The starting design is a 77-residue minibinder set against bacterial small ribosomal subunit protein uS8. It meets the target mainly through its second helix, with its strands lying beside a glycine-rich target loop. All structures and outcomes here are computational predictions of the interface, not measurements.

Target sequence: MSRTDPIADFITVLRNGVRAGRTEVTFPHSRMNESIARLLGREGFIERVEVTNQPGKRRFRRKWLRVHLRYFDELRRDSPLSHIGRVSKPGLRVYRGHKELPPVRGGSGVRIVSTSQGVITDIEARRRGIGGEVLVEVW

Starting design: EEEEEKDGIKIRYKEEGGEYKLEVEMPEELAKKLEEELPDYFEKKDGKIKLKQIEDPDPAFYFRQALFALRAFLKRQ

Computed backbone of the complex, before any changes:
Amino acid sequence: MSRTDPIADFITVLRNGVRAGRTEVTFPHSRMNESIARLLGREGFIERVEVTNQPGKRRFRRKWLRVHLRYFDELRRDSPLSHIGRVSKPGLRVYRGHKELPPVRGGSGVRIVSTSQGVITDIEARRRGIGGEVLVEVW
Amino acid sequence: EEEEEKDGIKIRYKEEGGEYKLEVEMPEELAKKLEEELPDYFEKKDGKIKLKQIEDPDPAFYFRQALFALRAFLKRQ
């Protein structure tokens, strides 16, 4: 359990969900994890993400991320989300300039980077000529 | 440059300067089937199956979707 790294916890839930062939997974909402999930959707690694309230909880309404996972086949054995890994960690932050973001896996993957202009892919960061904190790598 | 190989099929791809290239070597009958099923992404050129070079506002996404579609096609075989 990571009490200090909800990004790492979230991507572990995504990885385990794909490995188990789940149609969807849920995780407590945060703006950062929502941004990560929306980028994963825009880049084609998951189907989509939704922000929902959990039904039946009236005193403590919590927002949740509901992530719809994507697969190549109806048996859900293979997913575009082959790998997702944590890069920058609370105990060891990783910052890169735009020239220090070489293509992930020959251009087939992306890094998700937190920048002064928001959370964007390394592809967009290179295009804009800016760097930032490298949060995750996916391919 | 990445290369994937399985069962006599080779997939090579790379990104350079914002351009994405993807080439596939596969048996002729499978190549014809690929062109019939995914004509929006692939064409035969110079004896190989290649990613169509098009002007797209998001070339990385276009390339990645083509690669995903190719992998899905191969899984169905």

On the binder's helix, Phe68 rests against target Gly44, Phe45, Phe72 and Pro80, while the binder's Arg64 forms a salt bridge with target Glu43. The target loop from Arg105 to Ser108 is met by binder Glu2, Glu4, Tyr13, Glu15, Tyr20 and Phe63. Each round mutates the best design so far, which I call the reference.

Round 1 changes Tyr13 to Thr, and the complex is predicted to form less readily. On the binder's second strand, tyrosine lies against target Gly106 and Ser108, whereas threonine only grazes Arg105 and Gly106. The backbone hydrogen bond from binder Glu15 to target Gly106 also goes, suggesting that the ring helps seat this loop. The starting design remains the reference.

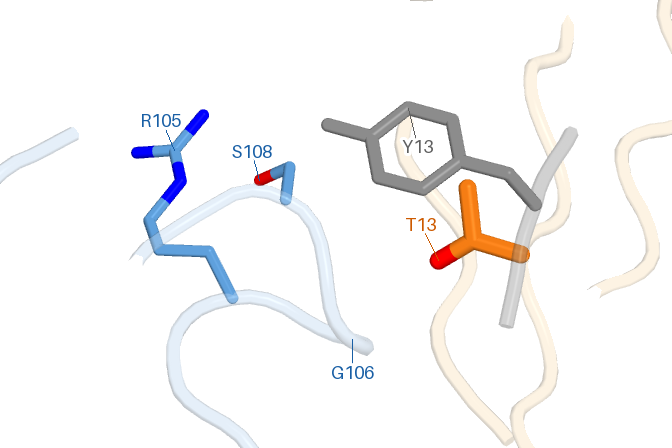
Tyr13 to Thr beside target Arg105, Gly106 and Ser108, with the old side chain gray, the new one orange and target residues blue. Throughout, dashed lines are the polar contacts of just the one model drawn; a bond that most other predictions lack is treated as absent in the text.

Round 2 changes Phe61 to Leu, which, per the model, probably enhances recognition of the target. Phenylalanine on the binder's helix contacts Arg42 and Glu43 on a target helix, and leucine keeps only Glu43. A close approach between the positive charges of binder Arg71 and target Arg105 also disappears, so the smaller hydrophobic side chain may let the helix settle more comfortably. Leu61 is carried forward.

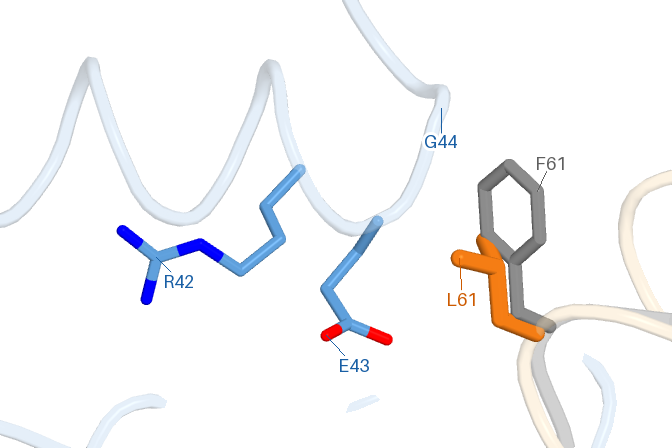
Phe61 to Leu with target Arg42, Glu43 and Gly44.

Round 3 combines Tyr13 to Thr, Ile54 to Val and Ala72 to Gly, and predicted affinity decreases relative to the reference. Thr13 again hardly reaches the target loop, and binder loop position 54 has no consistent target contact with either residue. On the helix, glycine gives up the methyl group that rested on target Phe72. Binder Glu15 and Arg64 lose their hydrogen bonds to the backbones of target Gly106 and Glu43, respectively. The cost cannot be divided among the mutations, and none is kept.

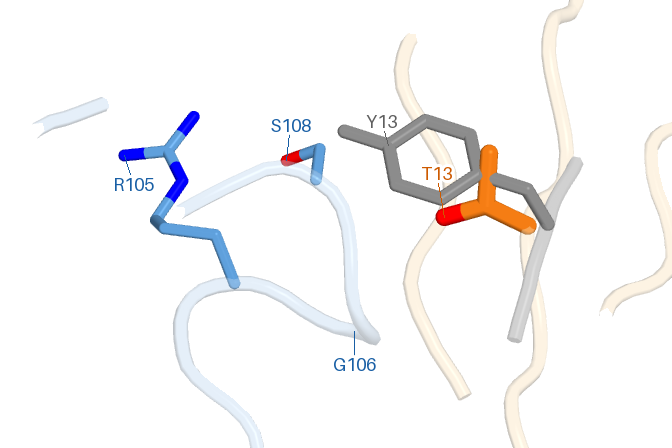
Tyr13 to Thr near target Arg105, Gly106 and Ser108.

Round 4 brings Lys14 to Tyr, Ala60 to Phe and Ala72 to Ile, for a large predicted regression from the reference. Beforehand, binder Lys14 brushes target Gly106, while the helix alanines at 60 and 72 sit against target Ile123 and Phe72, respectively. The variant cannot be placed reliably, so its contacts are unknown. Crowding at the alanine sites is plausible, but no single mutation can be blamed, and the set is dropped.

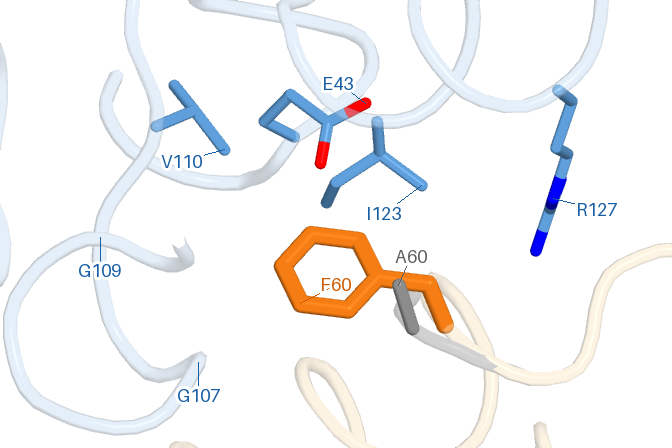
Ala60 to Phe among target Glu43, Gly107, Gly109, Val110, Ile123 and Arg127.

When round 5 introduces Lys14 to His, the modelled complex is essentially no different. Either residue at this strand position only skims target Gly106, so the side chain seems to contribute little. Lys14 stays.

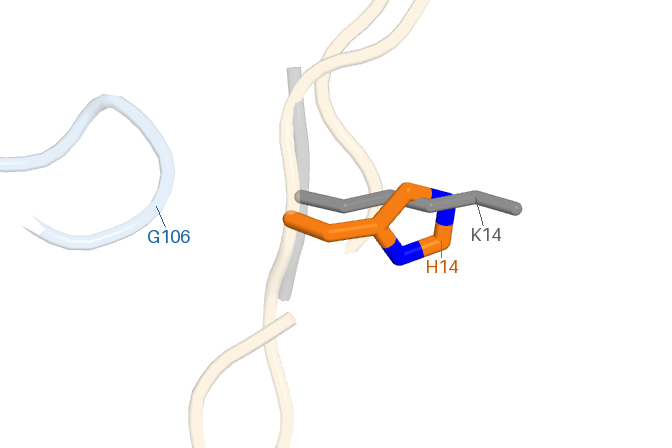
Lys14 to His next to target Gly106.

With Phe68 to Ile in place for round 6, predicted binding is far weaker than for the reference. The binder's ring spans target Gly44, Phe45, Phe72 and Pro80, and the isoleucine variant finds no dependable position on the target. A shorter, branched side chain probably cannot cover this aromatic and proline surface as a flat ring does. Phe68 is retained.

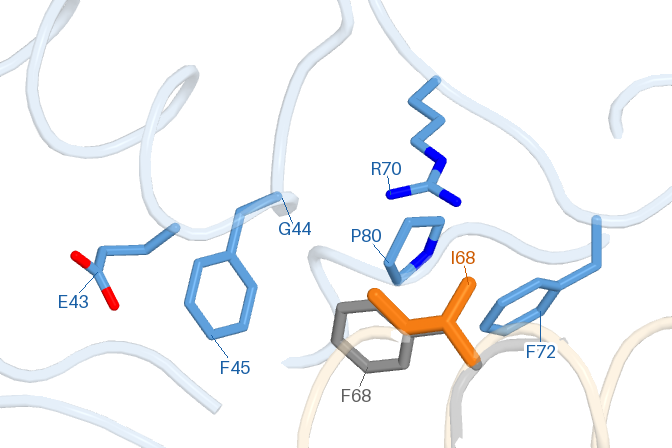
Phe68 to Ile, overlaid on the earlier design's pose, with target Glu43, Gly44, Phe45, Arg70, Phe72 and Pro80.

Upon mutation of Phe63 to Ala in round 7, the complex is expected to form far less readily. Phenylalanine reaches from the binder's helix to target Gly107 and Ser108, and with alanine the bound arrangement becomes uncertain. Those small target residues leave their backbone accessible, and a methyl group likely lacks the reach to cover it. The reference is unchanged.

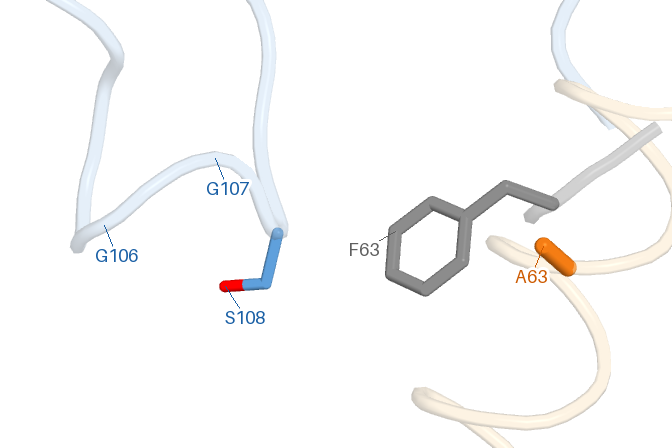
Phe63 to Ala facing target Gly106, Gly107 and Ser108.

Round 8 changes Phe63 to Tyr, which, per the model, probably impairs recognition severely. Tyrosine hydrogen bonds to the backbone of target Gly106 and still contacts Gly107, but leaves Ser108. Elsewhere, binder Glu2 gains a hydrogen bond to target Gly106, binder Glu4 a salt bridge to target Arg105, and binder Leu67 a contact with target Ser108. Against that, binder Glu15 loses its backbone bond to target Gly106 and binder Tyr20 comes off target Gly107. Accommodating the hydroxyl may disturb how the loop meets the strands, though the contacts do not clearly explain so large a drop. Phe63 stays.

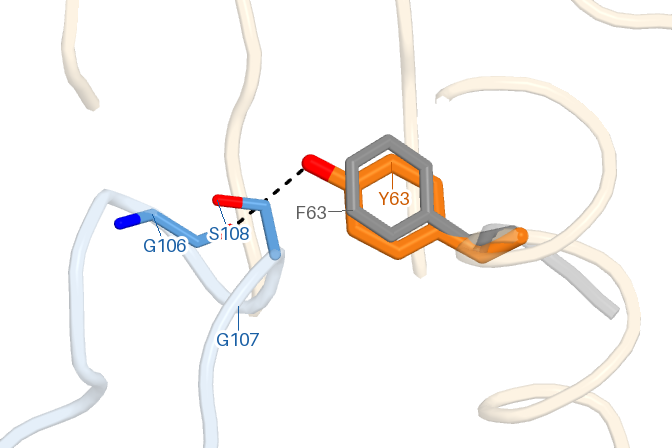
Phe63 to Tyr with target Gly106, Gly107 and Ser108.

Following Arg64 to His in round 9, computed affinity decreases sharply. In the reference, this helix arginine forms a salt bridge with target Glu43, lies against Glu43 and Phe45, and hydrogen bonds to the backbones of Glu43 and Ser108. The variant yields no trustworthy placement. Histidine is shorter and mostly neutral, so it presumably cannot link the target's helix and loop in the same way, and it is discarded.

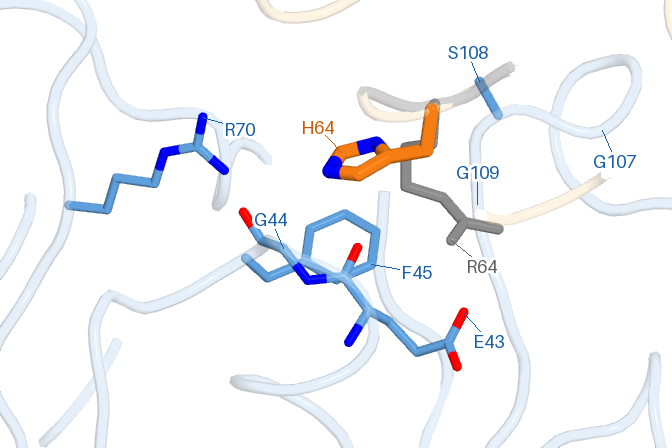
Arg64 to His, overlaid on the earlier design's pose, with target Glu43, Gly44, Phe45, Arg70, Gly107, Ser108 and Gly109.

Round 10, binder Ala72 to Phe, is a predicted regression from the reference. Alanine touches the target's Phe72, which happens to share its number, and the new ring extends to target Arg70 and Tyr71 as well. The added contact does not explain the loss, although bulk here might hinder the seating of the helix. Ala72 stays.

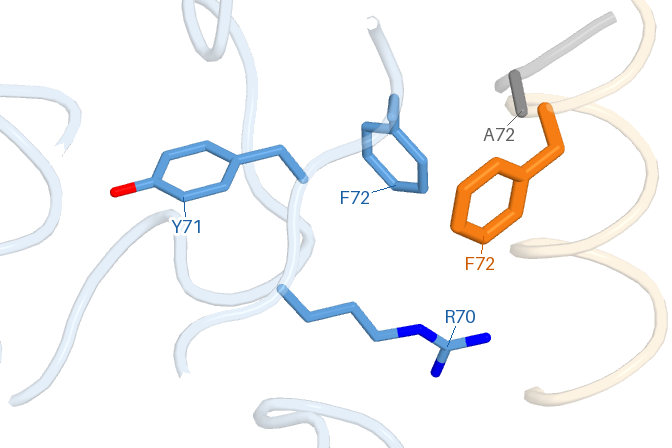
Binder Ala72 to Phe beside target Arg70, Tyr71 and Phe72.

When round 11 introduces Arg64 to Gln, the modelled complex is much weaker. As with histidine, no reliable bound structure emerges. Glutamine can donate hydrogen bonds, but it is shorter than arginine and offers no charge to target Glu43. Both results suggest that polarity alone is insufficient here, and Arg64 is retained.

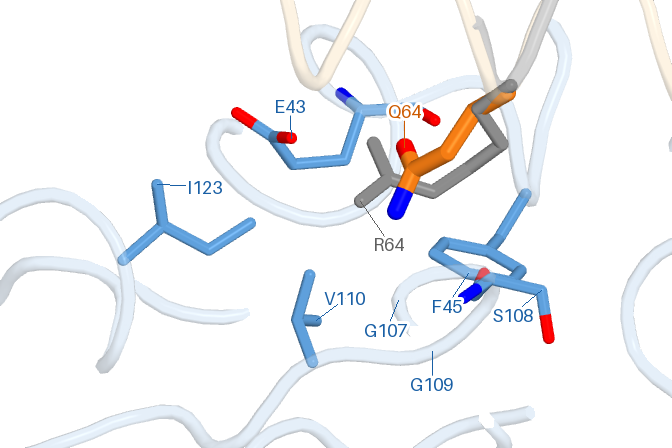
Arg64 to Gln, overlaid on the earlier design's pose, with target Glu43, Phe45, Gly107, Ser108, Gly109, Val110 and Ile123.

With Lys75 to Ala in place for round 12, predicted binding is stronger than for the reference. Near the end of the binder's helix, lysine forms a salt bridge with target Asp78, whereas alanine tucks against target Phe72 and Asp73. Binder Arg64 also loses its hydrogen bond to the backbone of target Glu43. A salt bridge from a flexible lysine can be worth little in water, so compact packing may be the better trade. Ala75 joins Leu61 in the reference.

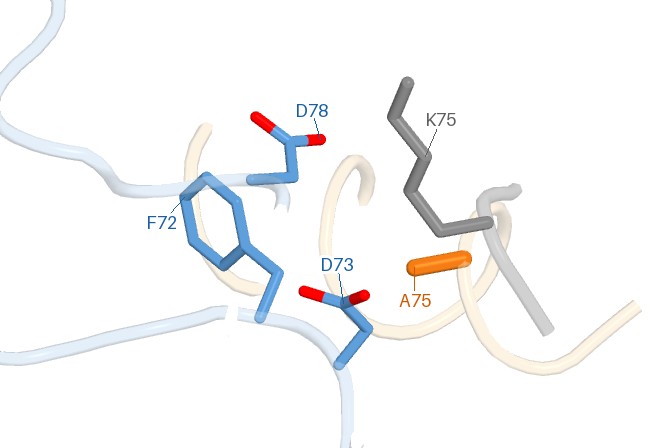
Lys75 to Ala with target Phe72, Asp73 and Asp78.

Round 13 applies Tyr13 to Thr to this updated reference, and the complex is predicted to form less readily. The ring's packing against target Gly106 and Ser108 again gives way to glancing contact with Arg105 and Gly106. Binder Leu67 now reaches target Ser108, and binder Asp58 no longer sits near the like charge of target Glu43, but these shifts apparently do not compensate. The mutation is not kept.

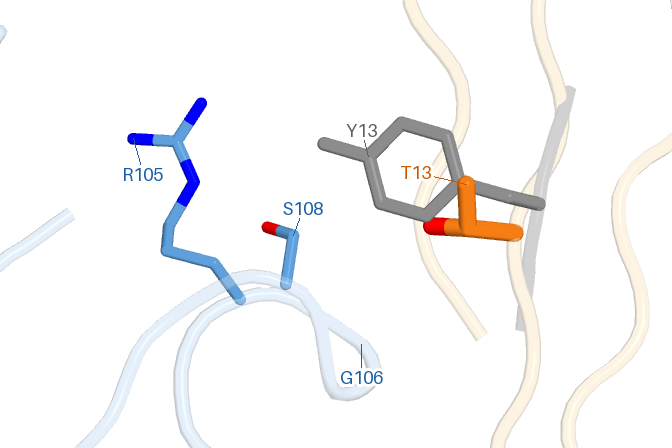
Tyr13 to Thr alongside target Arg105, Gly106 and Ser108.

Round 14 combines Glu2 to Phe, Tyr13 to Thr and Phe63 to Met, and per the model the set probably enhances recognition. On the binder's first strand, Phe2 keeps the glutamate's contact with target Arg105 but not Gly106. Binder Met63 covers target Gly107 and Ser108 as phenylalanine did. Thr13 now hydrogen bonds to the backbone of target Arg105 and rests on Gly106. Binder Lys14 gains a backbone hydrogen bond with target Gly106, and binder Arg64 bonds to the backbone of target Gly107 and leans on Ser108.

Since Thr13 alone is unfavorable on the same reference, the result depends on one or both companions. Perhaps flexible methionine lets the loop approach the shorter threonine, but no variant isolates that effect. All three mutations are carried forward.

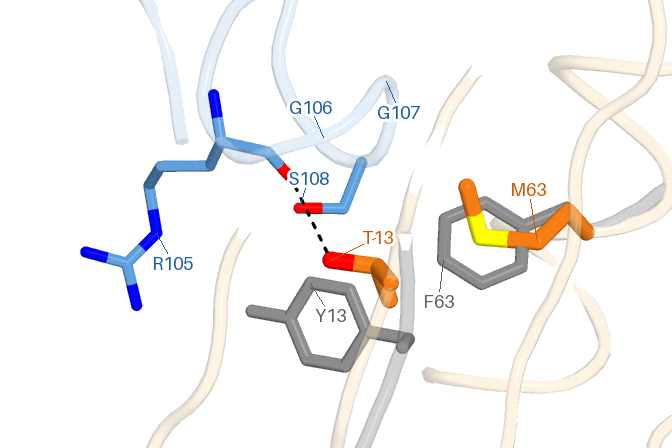
Tyr13 to Thr and Phe63 to Met with target Arg105, Gly106, Gly107 and Ser108.

Following Phe2 to Trp in round 15, predicted affinity is roughly maintained. Either ring lies against target Arg105, a common pairing for aromatic side chains. The backbone bond between binder Lys14 and target Gly106 is lost without an evident net cost. Phe2 stays.

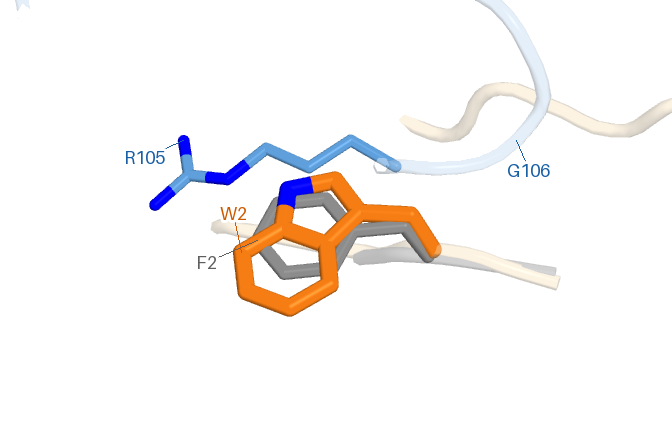
Phe2 to Trp beside target Arg105 and Gly106.

Round 16, Arg71 to Met, gives no appreciable predicted change from the reference. This helix arginine contacts target Phe72 and hydrogen bonds to target Ser82 and the Ser79 backbone. Methionine keeps only the Phe72 contact, which suggests that those hydrogen bonds bring little net benefit. Arg71 stays.

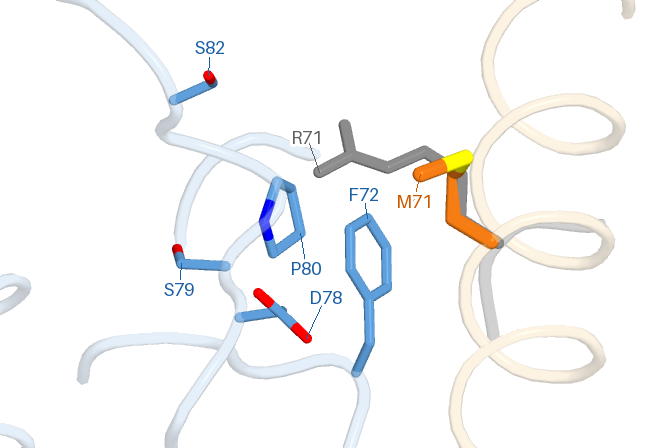
Arg71 to Met with target Phe72, Asp78, Ser79, Pro80 and Ser82.

The best design overall comes from round 14 and carries Glu2 to Phe, Tyr13 to Thr, Phe61 to Leu, Phe63 to Met and Lys75 to Ala. Its interface is confidently modelled, and it is predicted to bind far better than the start.

Final design: EFEEEKDGIKIRTKEEGGEYKLEVEMPEELAKKLEEELPDYFEKKDGKIKLKQIEDPDPALYMRQALFALRAFLARQ

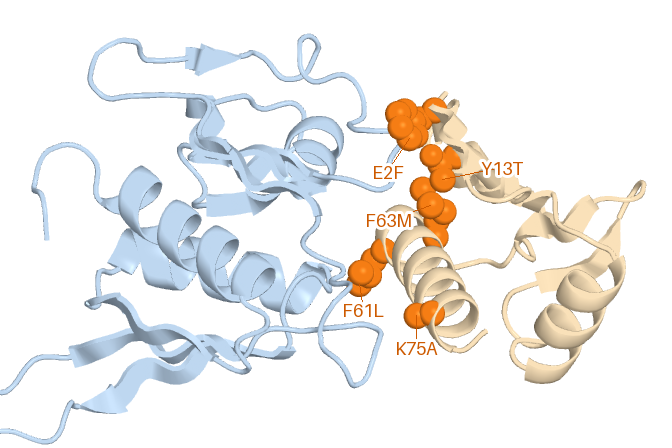
The whole final complex, with the target pale blue, the binder pale orange and side chains that differ from the start as orange spheres.

Against this target, the predictions favor a binder helix anchored by an aromatic ring at 68, on the patch around target Phe45, Phe72 and Pro80, and by a long, positive arginine at 64, linking target Glu43 to the glycine-rich loop. Binder position 63 does best with a sizeable nonpolar side chain, phenylalanine or methionine, and poorly with alanine or tyrosine. Nearby, the predictions prefer leucine at 61 and alanine at 72 and 75. Alanine at 60 is the cautious choice, since bulk there is tested only in combination.

Along the strands, they favor backbone hydrogen bonding to the target loop around Gly106, with tyrosine at binder position 13 unless threonine comes with Phe2 and Met63. Binder positions 2, 14 and 71 tolerate the single substitutions tried. The things to avoid are shortening the anchors at 64 and 68, adding bulk at binder position 72, and assuming that an extra contact or hydrogen bond will improve predicted binding.